Some binding sites ask for grease and charge within a few ångströms of each other, and this is one of them. The target is a polyketide cyclase from Alphaproteobacteria, and the sequence used here may be just one domain of it. Its site mixes aromatic and oily residues (Trp34, Tyr39, Met58, Phe64, Met142, Trp148) with charged ones (Asp62, Asp65, Lys69, Asp99, Lys137, Asp141). A binder has to bury hydrophobic side chains in the first group without leaving the second unanswered.

Target sequence: MSKDTDLTLERTLNAPRDLVWRAWTTPEHLRKWWAPKPYETTEVEMDLRPGGKFRARMIGPDDFDTGDKGEGCFLEIVEGEKIVWTTALAGGWRPNAPDGEECGGLIFTAVLTFSDAGDGRTHYRVLAMHTTPEGAKAHADMGFHEGWGTCADQLGEVAATLKG

The binder is a nanobody, numbered sequentially along its chain. In the starting design the long CDR3 loop does most of the work, with its Tyr101, Met102, Phe103 and Tyr104 set among the oily residues, while CDR2 lies against the helices around Ala138.

Starting nanobody: QVQLVESGGGLVQPGGSLRLSCAASGIILSKYTTGWYRQAPGKQRELVARSYRGGSTIYADSVKGRFTISRDNDKSTVYLQMNSLKPEDTAVYYCNILKLYMFYSDSKESWGQGTQVTVSS

Predicted complex (target, then binder):
């Protein structure tokens, strides 16, 4: 059963799982794919452990600049298989504002899974769980599938440039 | 430069209605997420209603069913229709304009000066 609070995205990426994992978990690589062009990630803070800080600064057209907003928190890391993070908490498990001001008014938890898809490819799945159906709809209406989908495609491209 | 001017506040009896307006100049309103916030004396500013760029709206639980946010992009104006007003709705109401991309928000927020709403017997 699907929940009306949840959004999902799936991709088969043309790179081995260990390279996709490295492209996701290495800040210098994540900076290359985390923002859909023409947006750009200029800063990444990533303490990859449960309770660790996760923040990316994004700039774009018309002087868009997130500044120091958008700090989230990692919840679960299973090497090569799963990353869970949330906008509800900042680093150190500290609660963010309950109205979601840090992340465009959206409170969600993202579950990312990585599995082998055969032929040196990776099955990449994103599950974004929101607090309300209205929050999920707002995220979808702002372009979840287009935005997160473009980022996933860029992840695959960056991963394909890496060497094992 | 973005300028936001709220109007339409006033004194009203409980059960009454008011319509707030926020004139937004210097922007193409259809590209923005808009919101109404309120601040009562001694309290922090709180979200009342938000209209996302994509058309979705959200409301604080305390105003659901009584307040409606809307916009007229041609007039660059955001509205808040407030019905069945209660004394606890007394506050200064502010509109705000925010650029969002995906789930990220611009660090530069634009706020108006506010309009007073007073609900008393």
């Amino acid at each position: 059963m699907s929940k009306d609070t949840d959004l999902t995205l799936e991709r088969t990426l043309n790179a081995p799982r260990d390279l996709v994992w490295r492209a996701w978990t290495t800040p210098e690589h994540l900076r290359k794919w985390w923002a859909p062009k023409p947006y750009e990630t200029t800063e990444v803070e990533m303490d990859l452990r449960p309770g660790g800080k996760f923040r990316a600064r994004m700039i774009g057209p018309d002087d868009f600049d997130t500044g120091d907003k958008g700090e989230g928190c990692f919840l679960e890391i299973v090497e090569g298989e799963k990353i869970v993070w949330t906008t509800a908490l900042a680093g150190g498990w500290r609660p963010n504002a309950p109205d979601g001001e840090e992340c465009g008014g959206l409170i969600f938890t993202a579950v990312l899974t990585f599995s082998d898809a055969g032929d040196g490819r990776t099955h990449y799945r994103v599950l974004a769980m929101h607090t309300t159906p209205e929050g999920a709809k707002a995220h979808a209406d702002m372009g979840f599938h287009e935005g997160w989908g473009t980022c996933a495609d860029q992840l695959g491209e960056v991963a394909a440039t890496l060497k094992g | 430069q973005v300028q936001l001017v709220e109007s339409g506040g006033g004194l009203v009896q409980p059960g009454g209605s008011l319509r707030l307006s926020c004139a937004a100049s210097g922007i193409i309103l259809s590209k923005y997420t808009t919101g109404w916030y309120r601040q009562a004396p001694g309290k922090q500013r709180e979200l009342v209603a938000r209209s996302y760029r994509g058309g979705s709206t959200i409301y604080a639980d305390s105003v659901k069913g009584r307040f409606t946010i809307s916009r007229d992009n041609d007039k660059s104006t955001v509205y808040l229709q407030m019905n069945s007003l209660k004394p606890e709705d007394t506050a200064v109401y502010y509109c705000n304009i925010l650029k969002l991309y995906m789930f990220y928000s611009d660090s530069k927020e634009s706020w108006g000066q506010g309009t007073q709403v007073t609900v008393s017997s």

Structures and outcomes alike are computed, not measured: each reported effect rests on how a structure prediction model rated the interface. Each variant is compared with the baseline, the best design so far.

The first variant combined R50L, Y52R and G54Q in CDR2 with F103R in CDR3. Predicted affinity fell sharply, and the baseline stayed as it was. In the baseline, Tyr52 hydrogen-bonded to the backbone of target Gly105 and packed against Ala138 and Met142, while Phe103 nestled among Trp85, Phe108, His139 and Trp148. The model could no longer place the variant reliably, so there are no new contacts to compare. A likely contributor is the positive charge put among aromatic rings at 103, though the mutations were not separated.

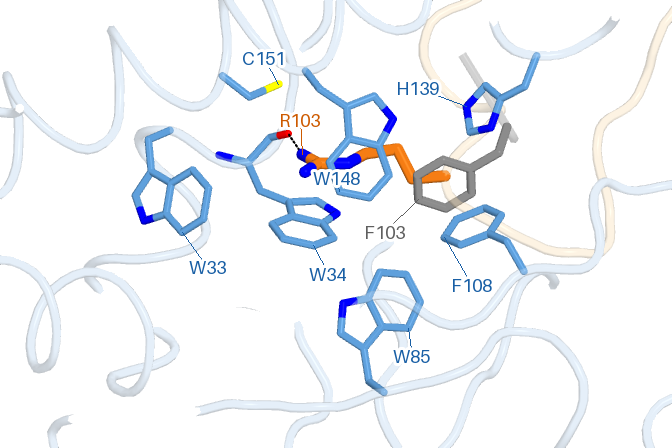
F103R, with the old side chain in gray, the new one in orange and target residues including Trp85, Phe108, His139 and Trp148 in blue. Dashes in these pictures mark polar contacts in a single prediction; the description keeps to bonds found in a majority of the models.

G54K, L100T, F103V and S105P came next, one in CDR2 and three in CDR3. This set, too, was predicted to impair binding severely, and it was dropped. Leu100 had packed on target Gly104 and Met142, and Ser105 had sat loosely near Lys69. Again no dependable placement emerged. Threonine is smaller and more polar than leucine, which may suit the oily Met142 less well, but the blame cannot be assigned to one mutation.

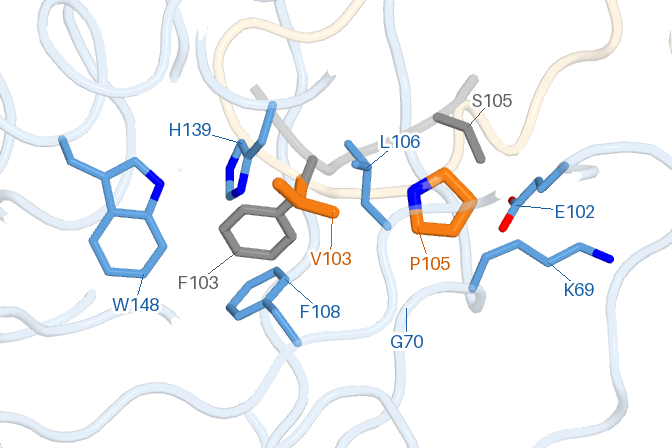
F103V and S105P near target residues Lys69, Leu106, Phe108, His139 and Trp148.

Another variant changed three neighbors in CDR3: Y104R, S105M and D106F. Its predicted affinity was far below the baseline's, which remained in place. Tyr104 had hydrogen-bonded to target Trp34 and packed on Met58 and Thr66; Asp106 had rested on Phe64, with its backbone hydrogen-bonded to Lys69. The variant had no trustworthy pose. Arginine would bring a charge to the oily surroundings of Tyr104, a plausible cost, but three changes at once leave the cause open.

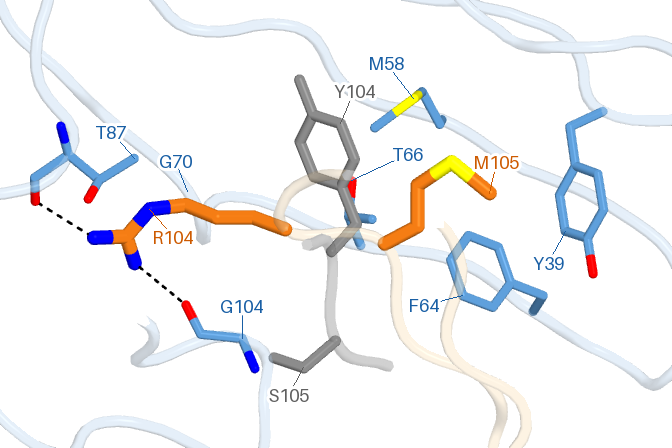
Y104R and S105M near target residues Met58, Phe64, Thr66 and Gly104.

D106F was then tried alone. By itself it produced a large predicted loss of affinity, so the baseline kept its aspartate. That is enough to account for the previous failure, which therefore says little about the other two positions. Here as well the binder could not be placed with confidence. Phenylalanine is bulky and uncharged where a small acid had sat close to Lys69, and that mismatch probably matters.

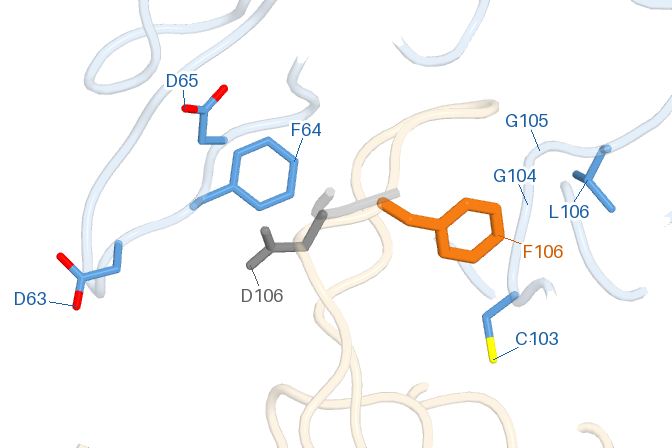
D106F near target residues Asp63, Phe64, Asp65 and Gly104.

S56A altered a CDR2 residue facing the target's helices. Predicted affinity was essentially unchanged, and the baseline was retained. Ser56 had packed on target Ala138 and hydrogen-bonded to Asp141. Alanine gave up that hydrogen bond but touched Lys137 as well as Ala138, and the binder's Arg50 gained a hydrogen bond to the backbone of Asp99. The gains seem to have offset the loss.

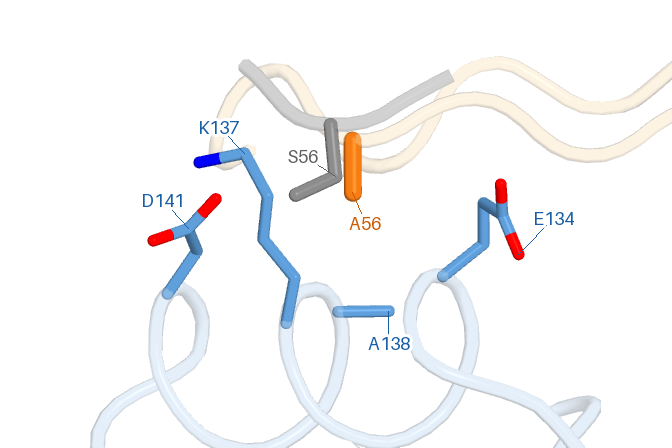
S56A beside target residues Glu134, Lys137, Ala138 and Asp141.

In CDR3, K99R, Y101F and S105P were made together. This variant was predicted to improve binding, and it became the new baseline. Arg99 kept lysine's hydrogen bond to the backbone of target Asp62 and added packing on Asp62 itself. Phe101 held on to Pro36, Tyr39 and Phe64 and also reached Met58, while Pro105 packed on Lys69. Phe103, though unchanged, lost its backbone pairing with Gly104. Losing the tyrosine's polar hydroxyl probably suits the oily patch around 101, but the three effects were not isolated.

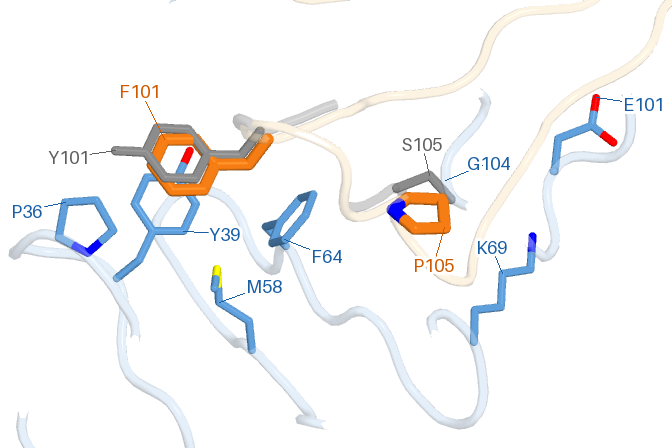
S105P and Y101F near target residues Pro36, Tyr39, Met58, Phe64 and Lys69.

T33S in CDR1 was joined by L98I, R99K and L100M in CDR3. Predicted affinity held level, so none of the four was carried forward. Lys99 still hydrogen-bonded to the backbone of target Asp62 but no longer packed on that residue; Met100 kept leucine's contacts with Gly104 and Met142. Ile98 lost its packing on Glu101. Each swap preserved the general character of its side chain, which may be why so little changed.

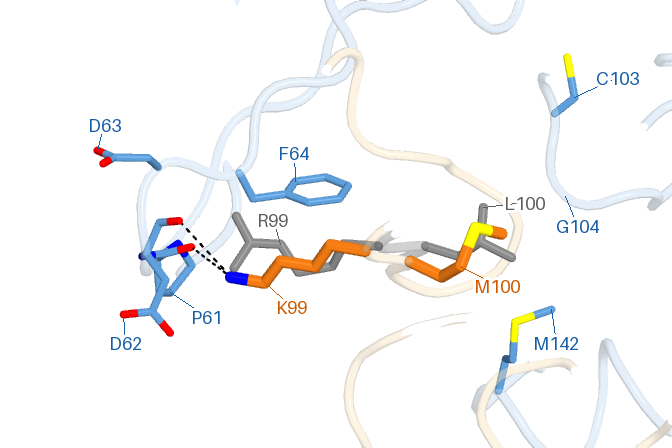
R99K and L100M near target residues Asp62, Phe64, Gly104 and Met142.

S56A returned, now with F103G, P105S and S107K, all three in CDR3. Predicted affinity rose, and the whole set entered the baseline. Phe103 had packed on target Trp85, Leu106, Phe108 and Trp148; Gly103 gave that up and paired through its backbone with Leu106. The restored Ser105 hydrogen-bonded to Lys69. Lys107 formed a salt bridge with Asp65, although it also sat near the like-charged Arg57, and Arg50 formed a salt bridge with Asp99. The new opposite-charge pairs are a reasonable explanation, but which mutation mattered most is unknown.

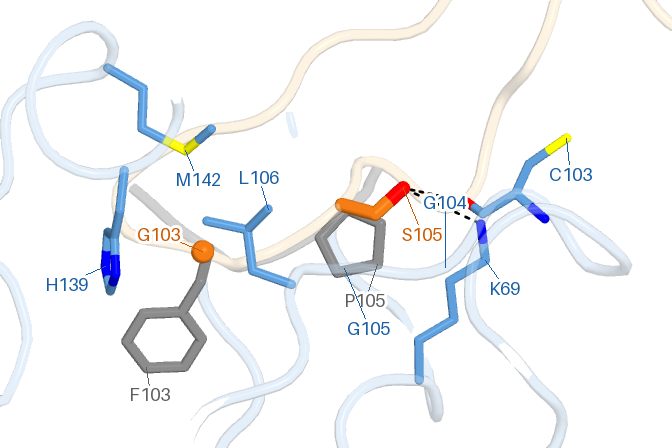
P105S and F103G near target residues Lys69, Gly104, Leu106 and His139.

R50Q and T57V in CDR2 were combined with G103L and Y104F in CDR3. The variant was predicted to bind less well than the baseline, which stood. Gln50 exchanged the salt bridge with target Asp99 for a hydrogen bond to the backbone of Gly104. Leu103 gained packing on Leu106, Phe108, His139 and Met142, but Phe104 lost the hydrogen bond to Trp34 and kept only Met58. The extra grease apparently did not repay the lost polar contacts. Residue 57 hardly met the target either way.

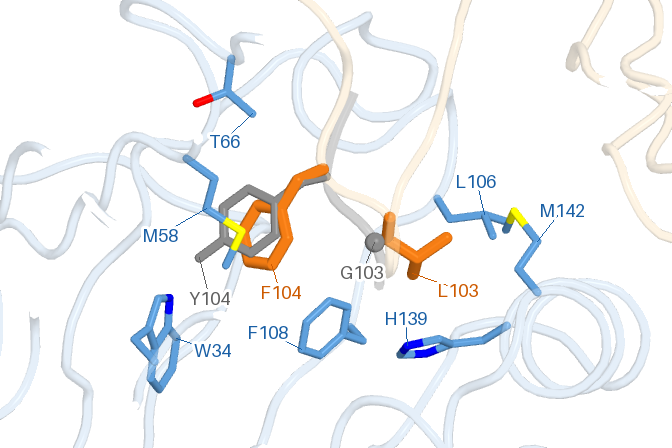
G103L and Y104F near target residues Trp34, Met58, Leu106 and Met142.

Three CDR3 positions turned more polar or bulkier with L100N, F101H and S105N. Predicted affinity dropped steeply, leaving the baseline untouched. His101 found a hydrogen bond to target Tyr39 but lost Pro36 and Met58. Asn105 stayed against Gly104 without the hydrogen bond to Lys69, and Arg50 lost its salt bridge with Asp99. Polar side chains at 100 and 101 probably sit poorly in this oily region, though the share of each is unresolved.

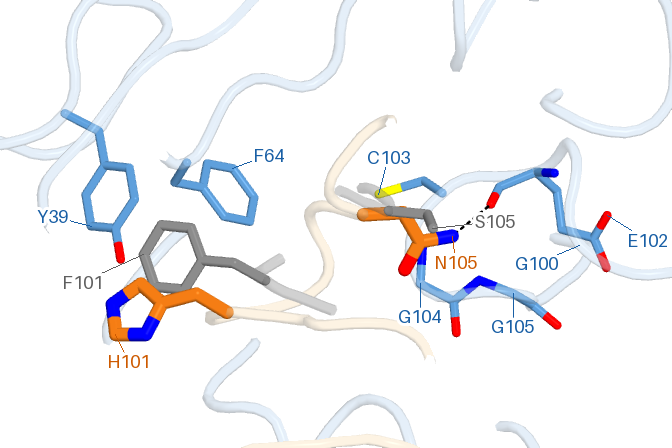
S105N and F101H near target residues Tyr39, Phe64, Cys103 and Gly104.

G54Y, G55A and A56Y reshaped CDR2, while Y104V changed CDR3. Binding was predicted to be much weaker, and none of the four was kept. Tyr54 packed on target Asp141, and Tyr56 touched Lys137, Ala138 and Asp141, so CDR2 actually made more contact. Val104, however, lost the hydrogen bond to Trp34 and the packing on Trp148. Valine has neither an aromatic ring nor a polar group, a plausible part of the deficit.

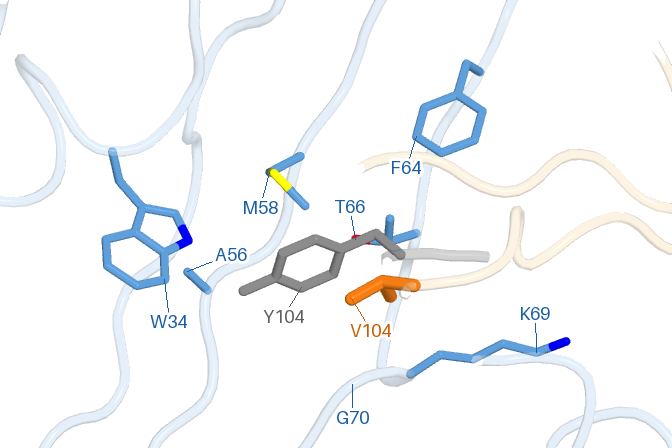
Y104V near target residues Trp34, Met58, Thr66 and Lys69.

T34A was a single mutation in CDR1. It left predicted affinity about where it was, and the baseline did not change. Neither threonine nor alanine made a steady contact with the target, which fits the flat result.

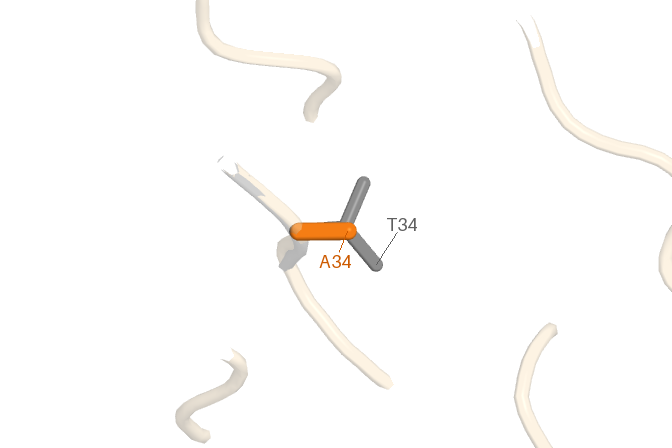
T34A, with no target residue close enough to be drawn.

R53S and A56S in CDR2 were paired with E109G at the far end of CDR3. Predicted affinity declined, so the baseline held. Ser56 gained hydrogen bonds to target Asp141 and the backbone of Ala138 but lost Lys137. Gly109 gave up glutamate's salt bridge with Lys69, and Ser53 no longer came near Asp141. Losing a positive charge near that aspartate may have hurt, but the contacts do not single out a cause.

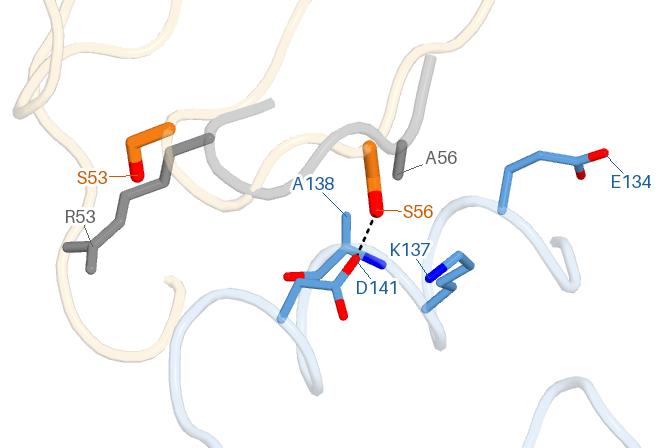
A56S and R53S near target residues Glu134, Lys137, Ala138 and Asp141.

Y52E, R53Q, G103R and S105R brought several charge changes at once. The predicted loss of affinity was large, and the baseline survived intact. Tyr52 had hydrogen-bonded to target Asp99 and packed on Leu106 and Ala138, and Ser105 had hydrogen-bonded to Lys69. No firm pose was found for the variant. Glutamate near Asp99 and arginine near Lys69 would set like charges together, a likely but unseparated problem.

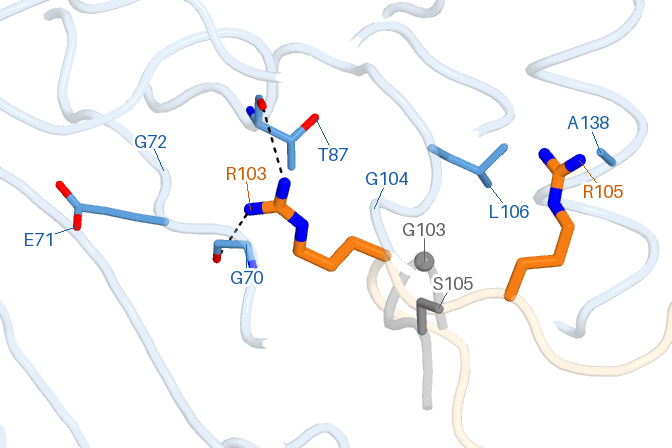
G103R and S105R near target residues Gly70, Thr87, Gly104 and Leu106.

L100M was tested on its own, in the middle of CDR3. It was predicted to improve binding and joined the baseline. Leu100 had packed on target Met142; Met100 packed on Met142 and Gly105. Around it, Tyr52 regained packing on Met142 and Met102 paired with that residue through its backbone, while Ser105 lost its hydrogen bond to Lys69. Methionine's longer oily side chain probably helps it cover more of this surface.

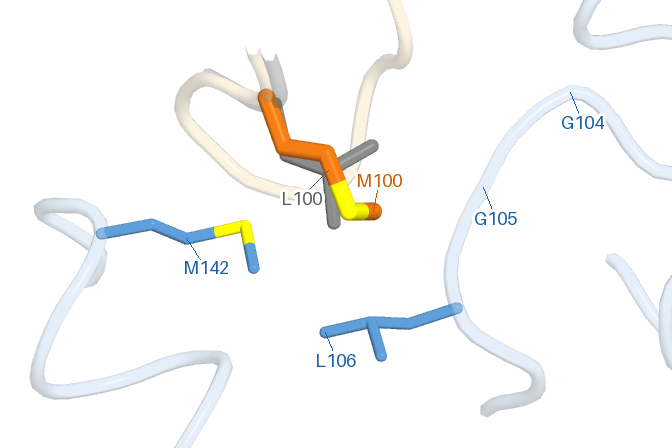
L100M near target residues Gly104, Gly105, Leu106 and Met142.

G54Q in CDR2 accompanied R99N, G103L and S105N in CDR3. Predicted affinity collapsed relative to the baseline, which was kept. There, the backbone of Gly54 had hydrogen-bonded to target Lys137, Gly103 had paired with Leu106, and Ser105 had bonded to Gly104. The variant's pose could not be trusted. Added bulk at 54, 103 and 105, all occupied by small residues, is a possible reason.

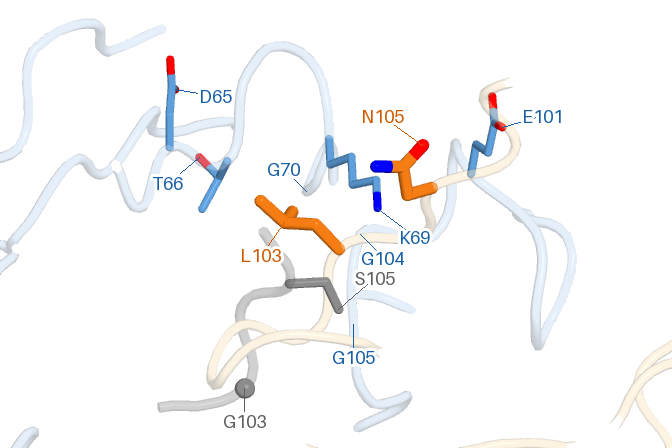
S105N and G103L, laid onto the earlier design's pose, near target residues Lys69, Glu101, Gly104 and Gly105.

T34A was combined with L98I, R99N and E109G. The variant gained predicted affinity and replaced the baseline. Ile98 packed on target Cys103. Asn99 kept Phe64 but lost arginine's hydrogen bonds to the backbone of Pro61 and Asp62, and Gly109 lost the salt bridge with Lys69. Meanwhile, the framework moved into play: Tyr37 packed on Glu102 and hydrogen-bonded to the backbone of Cys103, and Gln44 packed on Glu101. Those gains may outweigh the losses, but the contacts do not show which mutation brought them.

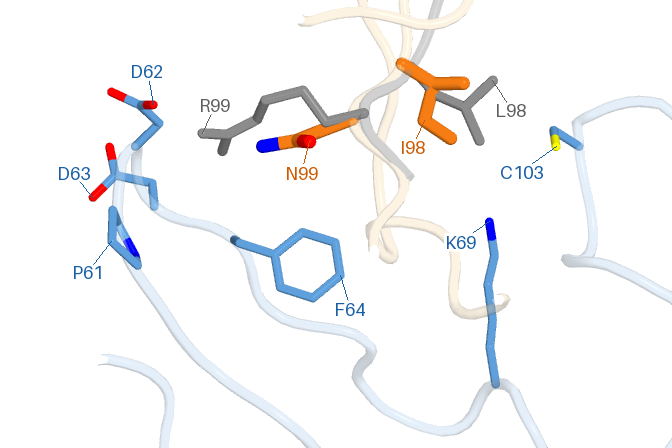
R99N and L98I near target residues Asp62, Phe64, Lys69 and Cys103.

This last variant is the best of the series, with a predicted affinity far above that of the starting design.

Best nanobody: QVQLVESGGGLVQPGGSLRLSCAASGIILSKYTAGWYRQAPGKQRELVARSYRGGATIYADSVKGRFTISRDNDKSTVYLQMNSLKPEDTAVYYCNIINMFMGYSDKKGSWGQGTQVTVSS

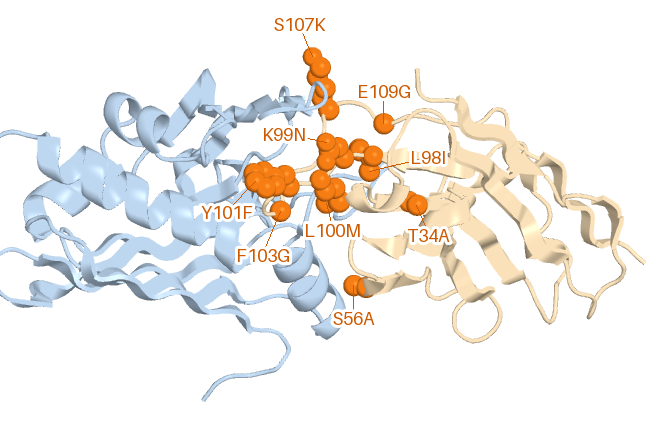
The whole complex, with the target in pale blue, the binder in pale orange and the side chains that differ from the start as orange spheres.

What the predictions favor is an oily CDR3 core with well-placed polar contacts around it. Position 100 wants a hydrophobic side chain, and methionine beat leucine when tested alone. At 101, an aromatic residue suits Pro36, Tyr39, Met58 and Phe64; histidine appeared only in a failed combination. Tyr104 is worth keeping for both its ring and its hydrogen bond to Trp34, since every set that replaced it did worse. Asp106 should stay clear of phenylalanine, the clearest single warning here.

Around that core, Arg50 can pair with Asp99 and Lys107 with Asp65. Tyr52 looks better left alone than charged. Small residues are favored at 54, 56, 103 and 105: glycine, alanine, glycine and serine in the best design. Larger side chains at 54 appeared only in losing sets, as did arginine, valine and leucine at 103, though always in company. Positions 99 and 109 tolerate more change than their contacts suggest, and 34 seems nearly neutral. Above all, avoid like charges facing each other, polar groups in the oily patch, and bulk where the loop runs close to the target.